User: The target is a Streptomyces protein containing a DUF3085 domain, and the sequence here may be just one domain of it. The binder is an antibody Fv.

Target: MTQNTGESYQLPDDSHLAQVLDRAEAPNAKADDVARIMCLLLAAEVRDILTGHEYPAPFDATGLELLCTAEGAVRTSGAYWTGDGTRREFEEAGAEYHLDAWACELDDTNRDTWSLLCELLSDDGATVRYRLDLTRAATL

Starting Fv: VH: QVQLKQSGPGLVQPSQSLSITCTVSGFSLKAYLYHWVRQSPGKGLEWLGVIINDDITYYNTPFTSRLSINKDNSKSQVFFKMNSLQSNDTAIYYCARDGPPPHRVMLYWGQGTLVTVSA VL: DILLTQSPVILSVSPGERVSFSCRASQSLGNRKHWYQQRTNGSPRLLIKYADELESGIPSRFSGSGSGTDFTLSINSVESEDIADYYCQQTHSVMMTFGAGTKLELK

In silico complex, binder last:
């Protein structure tokens, strides 16, 4: 069944996600590979939050808001976009806690990789706001 | 394979501080969540808190004033400190790490550290 | 806080019997409820995640069911190695909680 109320994306199954995570944990993992994998894991986490871990339930998300500090630390804002372009906040308590676990691996050392999956939204000198394209993130 | 090994003192005097170090075998990403849980005869398993990174921690409400969790990703170590111990803090203290995504459950557990607070 | 009530406190069974463990939550958890086994002198061991997903390496005689507020762990033919305490846990809230446990013993 195709998703129909806004765009959803396809994710690798749990065994493949575990394999790519093993690659990111390798002692010689490259910063760019880690960044790419963390973007995939962010997309997986968004689906988990929106479906309440109910596979294969439909969900509607296309973008995730990332905040980058002047020091280069990356975190999530708790906001995402649906397929019709509406910006929403996650309703589940602790959603940011789960998402920030993956986002914290993103930084200045791998910005060229993860920012290519993003649209720059704003830069106010203290915080740079990005929209991560979840469909592209999920296609690792 | 992932293993969590705990170290720290086993006997503590009342009102003193407890410190436990949890060392994760091999390299570990900053992204993993590390939990602390204690187990006592009176209260069973009791979640104490979690750390994601240096700036993000969540503590169970009764412990917020006396619990500090920190980590050093370069050493693959998580540090647990609890102040002002009383006799009812006698328990086995565990560290635990989540499993692979998207599963945020405590899959890997340390061996436990028995902490006895003398009456 | 979300209260998890486990029953019974003790299950006494003969080897080969089917046994069920109950966990009731004070509010709906969806499927964010997990089961752990703890043998004497051991650390907790994840058995079932998200109500009914068997963790890798756990024998197929274990199964989980339920959603919302009522959850069941089952062992379809108890073996001596299953003698342990069994705990339910919820992760619906960041303030995670555990049930008080059910002790499984052999007659």

What is the site like?

Expert: It is mostly helical, with adjoining loops, and mixes acidic side chains with leucines and aromatics. All structures and binding effects here are computed, not measured. H: and L: mark the binder's heavy and light chains, each numbered sequentially; unprefixed residues are the target's. The baseline is the best design so far.

User: H:L33 rests on Y97, and H:N53 grazes C104. Does the variant with H:L33F and H:N53D gain or lose affinity?

Expert: It loses predicted affinity. The phenylalanine reaches Y97 and A101 and the aspartate meets C104, but H:I52 loses A101. The ring may crowd its neighbour, or the acidic surface may disfavour another negative charge.

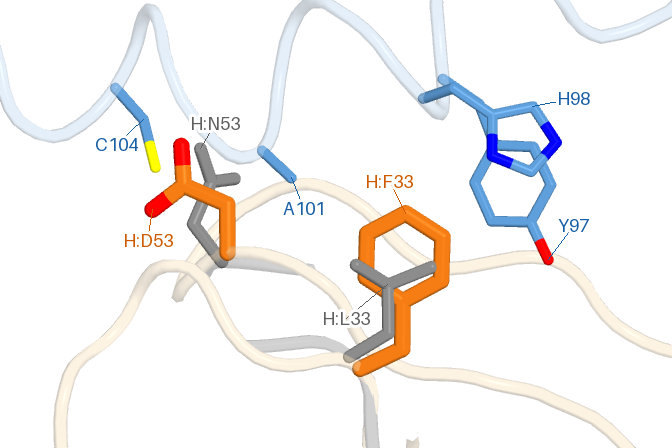
H:L33F and H:N53D near Y97, A101 and C104, with old side chains gray, new ones orange and target residues blue. Each close-up shows one of several predicted models, with close polar atoms joined by dashes; the text counts only contacts that most of the models share.

User: H:A31 contacts W102 and E105, while L:R32 forms salt bridges with D48 and E92. What happens with H:A31E and L:R32Q?

Expert: Predicted binding gets much weaker. No reliable pose emerges, so the new contacts are unknown. Adding an acid near E105 while removing a positive charge plausibly worsens the electrostatics twice over.

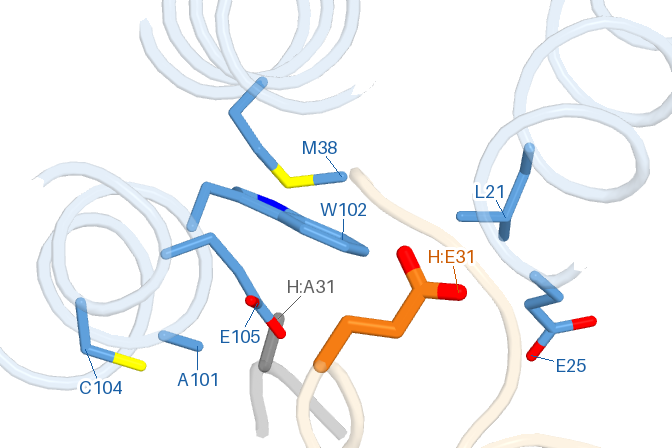
H:A31E laid onto the earlier pose, near E25, W102 and E105.

User: H:H103 hydrogen-bonds to D14 and touches H53; L:V94 skims A93 and G94. With H:H103K and L:V94L, is binding more or less avid?

Expert: Less avid, by prediction. The leucine reaches Y97, but the lysine lies against H53 and Y55 without bonding to D14. The L:R32 salt bridge to D48 and the L:E53 bond to H53 also go. These polar losses may outweigh the added packing.

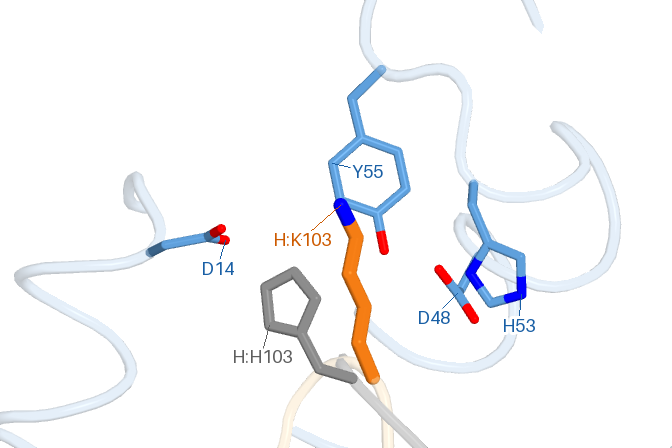
H:H103K among D14, D48, H53 and Y55.

User: Take H:H103Q and L:R32Y, replacing that D14-bonding histidine and the arginine paired with D48 and E92. Favourable or unfavourable?

Expert: Favourable in the model, so both enter the baseline. The tyrosine hydrogen-bonds to the side chain and backbone of D48 and lies against G52. The glutamine has no stable contact, and some CDR-H1 contacts with E25 and E105 disappear. A ring that both packs and bonds may suit this spot, though neither change is isolated.

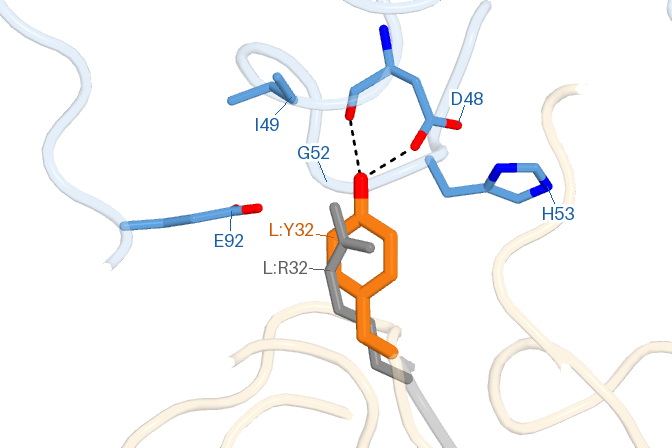
L:R32Y beside D48, G52 and E92.

User: L:Y32 now holds D48 and G52. Can L:Y32H out-bind the baseline?

Expert: No, it is predicted to tie, and tyrosine stays. Histidine keeps G52 and the bond to the D48 side chain. The bond to the D48 backbone goes, while L:N31 gains one to G52. Either polar ring seems adequate.

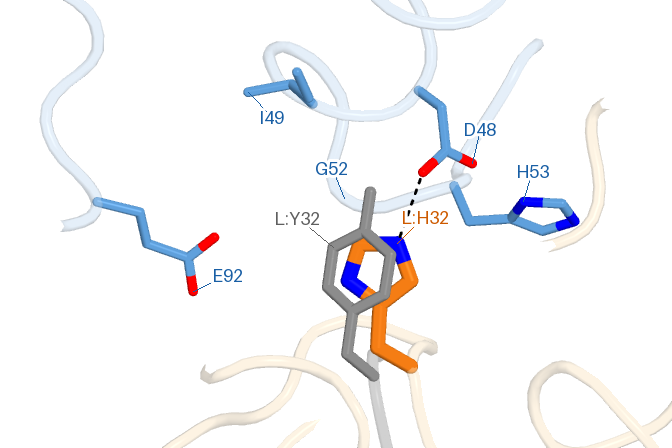
L:Y32H beside D48 and G52.

User: H:K30 forms a salt bridge with E105, and L:E53 hydrogen-bonds to H53. Where does a variant with H:K30D and L:E53Q stand?

Expert: Far behind the baseline in predicted binding. The aspartate puts a negative charge beside E105, the glutamine hardly reaches H53, and L:Y32 loses a bond to D48. Turning attraction into repulsion is the likeliest cost, though both changes may contribute.

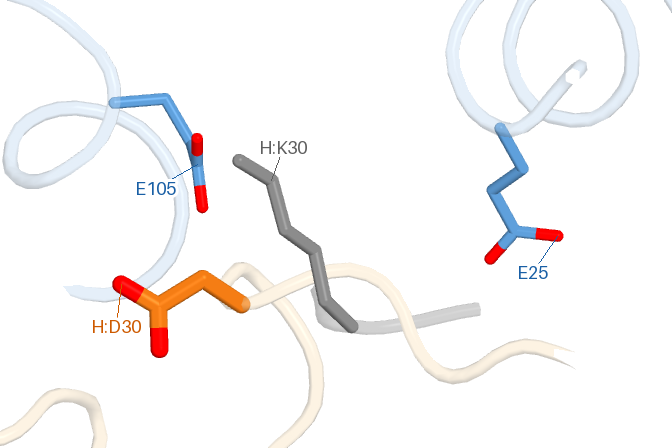
H:K30D near E25 and E105.

User: H:L33 touches Y97, and H:I52 touches Y97 and A101. Do H:L33V and H:I52Y gain or lose affinity?

Expert: Together they lose computed affinity. The shorter valine no longer holds the target, while the tyrosine meets Y97 and H98 but misses A101. The original aliphatic pair probably fits this helix more closely.

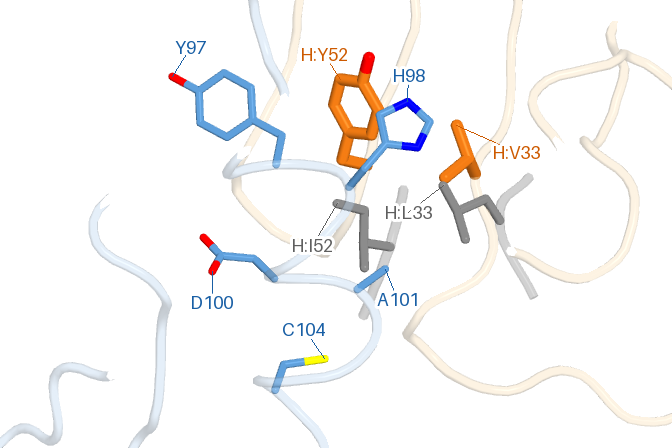
H:L33V and H:I52Y around Y97, H98 and A101.

User: L:H92 lies against E92. What happens to binding with L:H92K?

Expert: It is predicted to improve, and the change is kept. The lysine only brushes E92, while H:P100 gains contact with A18. The contacts explain little; longer-range attraction to the acidic surface is a possibility.

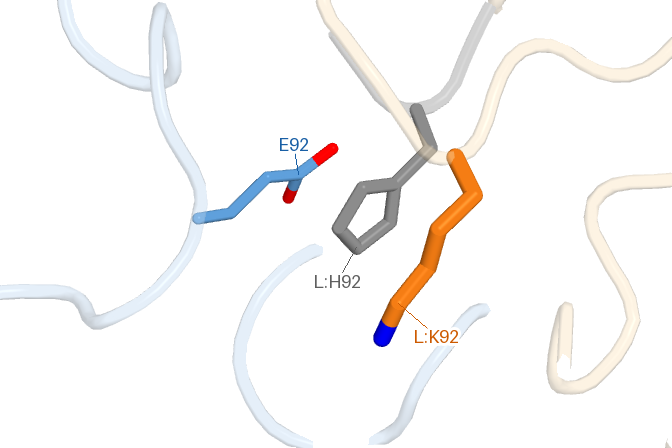
L:H92K near E92.

User: H:I52 sits on Y97 and H:I56 on R75. Is the variant with H:I52Y and H:I56Y more or less avid?

Expert: Much less avid, the prediction says. Both tyrosines settle on Y97, and position 56 gives up R75. Two large rings may be too much here. H:I52Y has now appeared in two setbacks, although never alone.

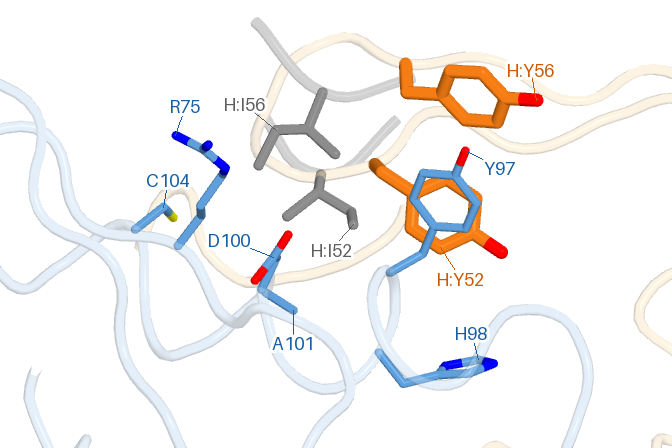
H:I52Y and H:I56Y near R75 and Y97.

User: L:E53 hydrogen-bonds to H53. Is L:E53Y favourable or unfavourable?

Expert: Unfavourable for modelled binding. The tyrosine scarcely meets H53, H:P100 loses A18, and H:R104 loses a salt bridge to E92. Glutamine also failed to hold H53, which suggests that the carboxylate matters even against this acidic target.

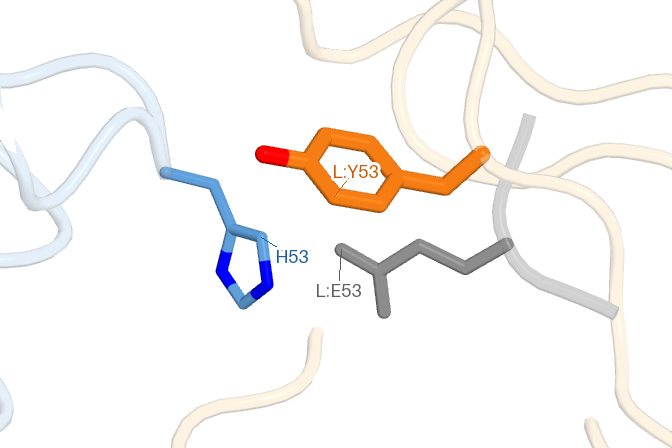
L:E53Y near H53.

User: H:Y58 leans on Y97, and L:Y32 engages D48 and G52. Can H:Y58A with L:Y32S out-bind the baseline?

Expert: No, it is expected to fall short. The alanine still touches Y97, but H:L33 loses it, and the serine makes no lasting contact. A hydroxyl without the ring's reach seems insufficient for D48, though trimming H:Y58 may also cost something.

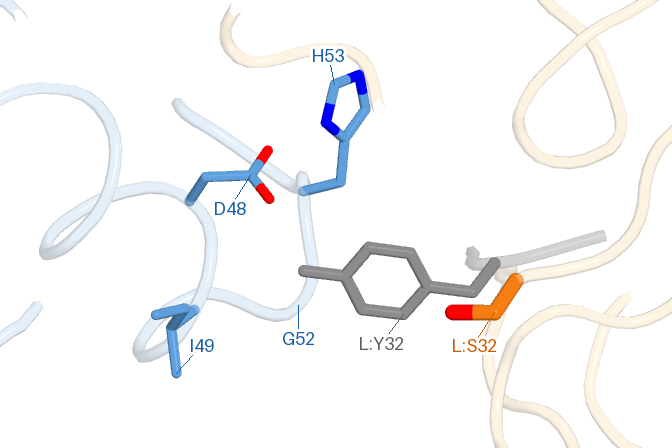
L:Y32S near D48 and G52.

User: H:P102 rests against D48, and L:Y50 against H53. Where do H:P102T and L:Y50F leave the design?

Expert: Ahead in predicted binding, so both are carried forward. The threonine hydrogen-bonds to D14 and Y55, touches A44 and D48, and bonds through its backbone to E45 and H53. H:Q103 now bonds to D14, and the phenylalanine keeps H53. Threonine offers a hydroxyl and a backbone NH that proline lacks, making it the likelier contributor.

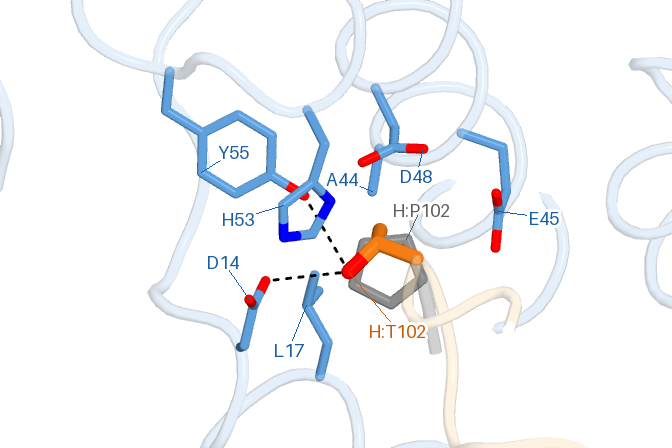
H:P102T among D14, E45, D48, H53 and Y55.

User: H:G99 grazes H98, and H:R104 lies along Y97 and H98. Do H:G99A and H:R104W gain or lose affinity?

Expert: They lose it, by prediction. The alanine has no consistent contact. The tryptophan bonds to E45 and D48 and touches I49 and H98, but H:P101 loses L21 and L41, and H:Y32 loses L21. Added bulk may lever the loop off its hydrophobic seat, and a positive charge is gone too.

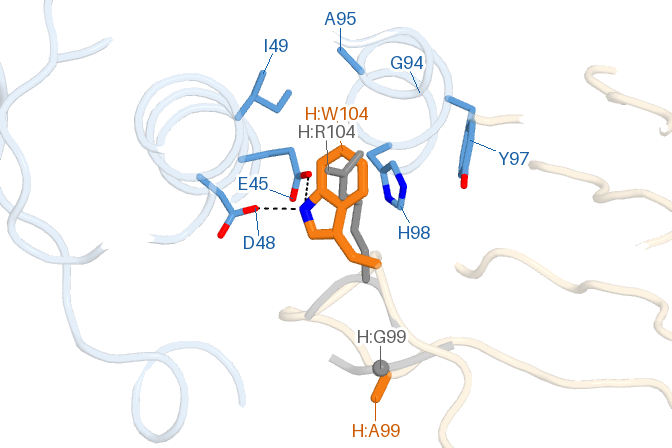
H:G99A and H:R104W near E45, D48, Y97 and H98.

User: H:Q103 bonds to D14, and L:F50 covers H53. What happens with H:Q103R and L:F50D?

Expert: Modelled binding gets far weaker. The aspartate bonds to H53, but the arginine finds no stable partner, and H:T102 also lets go of D14. Contacts with L21 and L41 thin out. Losing the aromatic cover and disturbing CDR-H3 could both matter.

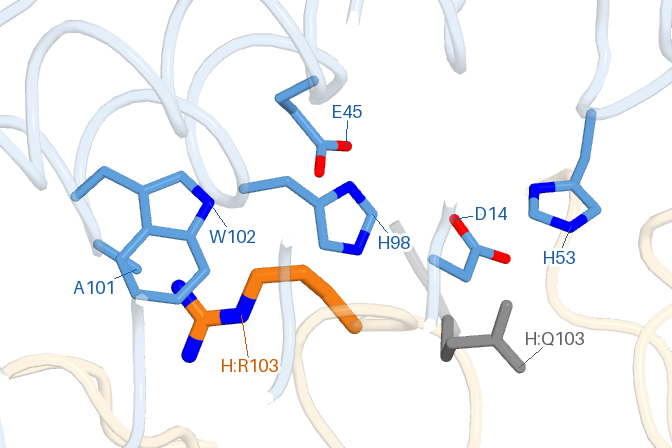
H:Q103R with D14, E45, H53 and W102.

User: H:N53 only skims C104. Is H:N53T more or less avid?

Expert: Less avid in the prediction. The threonine packs against C104, and CDR-H1 gains contacts with W102 and E105, so the contacts do not explain the drop. The aspartate variant likewise moved closer to C104 and fared worse.

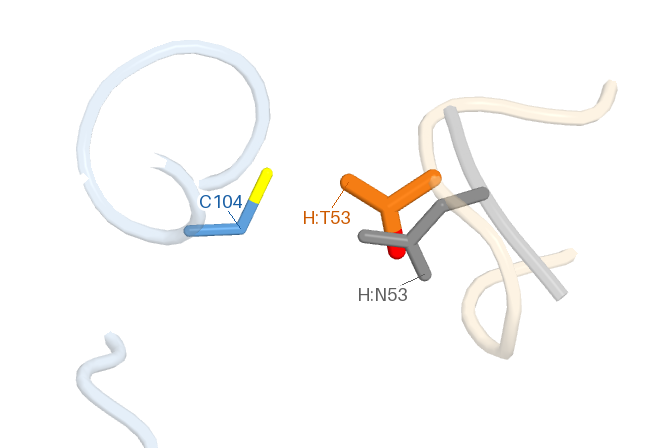
H:N53T beside C104.

User: H:P101 nestles among L17, L21, L41 and W102, and H:Q103 bonds to D14. Are H:P101W and H:Q103R favourable or unfavourable?

Expert: Unfavourable, as computed. The tryptophan keeps L17 and L41 and bonds to D14, but misses L21 and W102. The arginine turns toward A101 and W102, and H:T102 loses D14 and A44. Compact proline probably fits this patch better, although H:Q103R, present in both variants where H:T102 loses D14, may share the blame.

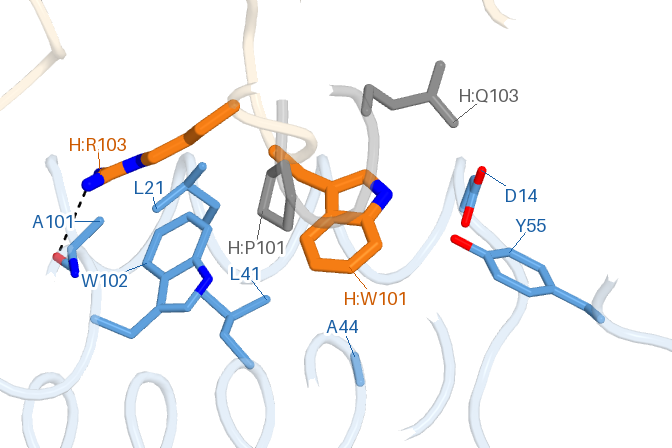
H:P101W and H:Q103R among D14, L21, L41 and W102.

User: L:N31 bonds to the backbones of G52 and H53, and L:V94 touches G94 and Y97. Can L:N31A with L:V94L out-bind the baseline?

Expert: Yes, it is predicted to, and both are kept. The alanine retains the backbone bond to G52 and still touches H53, though it no longer bonds there. The leucine keeps the valine's partners, H:I52 gains D100, and H:T102 loses its bond to Y55. The contacts give no clear reason. L:V94L also appeared in an earlier setback, so neither change earns sole credit.

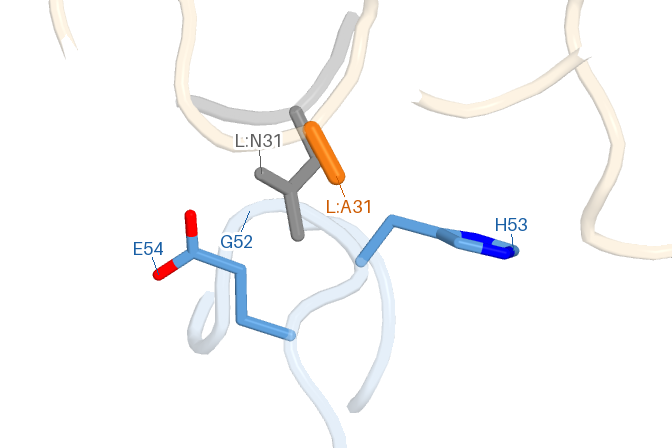
L:N31A beside G52, H53 and E54.

User: Which design is best overall?

Expert: This last variant, which carries H:P102T, H:H103Q, L:N31A, L:R32Y, L:Y50F, L:H92K and L:V94L. It is predicted to bind far better than the start, with a confidently modelled interface.

Final Fv: VH: QVQLKQSGPGLVQPSQSLSITCTVSGFSLKAYLYHWVRQSPGKGLEWLGVIINDDITYYNTPFTSRLSINKDNSKSQVFFKMNSLQSNDTAIYYCARDGPPTQRVMLYWGQGTLVTVSA VL: DILLTQSPVILSVSPGERVSFSCRASQSLGAYKHWYQQRTNGSPRLLIKFADELESGIPSRFSGSGSGTDFTLSINSVESEDIADYYCQQTKSLMMTFGAGTKLELK

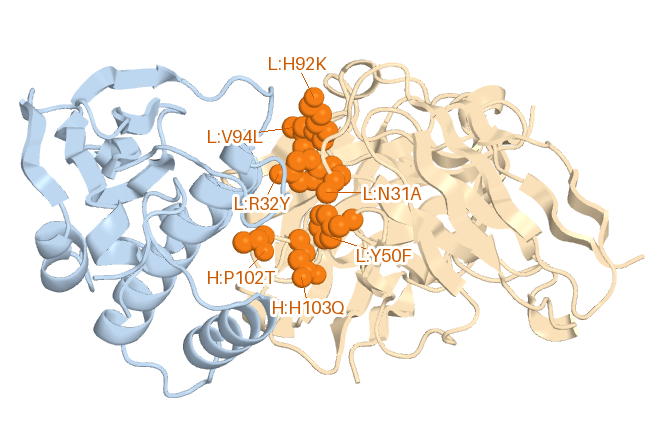
The final complex, with the target pale blue, the binder pale orange and changed side chains as orange spheres.

User: What does this target want from a binder?

Expert: The predictions favour compact hydrophobic packing alongside well-placed hydrogen bonds. In CDR-H3, they favour proline at H:101 against L17, L21, L41 and W102, followed by the neutral, polar H:T102 and H:Q103 toward D14. Around Y97, they favour the aliphatic H:L33, H:I52 and L:L94, supported by H:Y58 and H:R104.

At D48 and G52, L:32 does well with a hydrogen-bonding ring, either tyrosine or histidine. H53 is served by the aromatic L:F50, the small L:A31 and the carboxylate of L:E53. Lysine suits H:30 near E105 and L:92 near E92.

The predictions argue against acids at H:30, H:31 or L:50, larger rings at H:33, H:52, H:56, H:101 or H:104, long basic residues at H:103, shrinking H:L33, H:Y58 or L:Y32, and replacing H:N53. Most of those changes came in pairs, so their individual effects remain uncertain.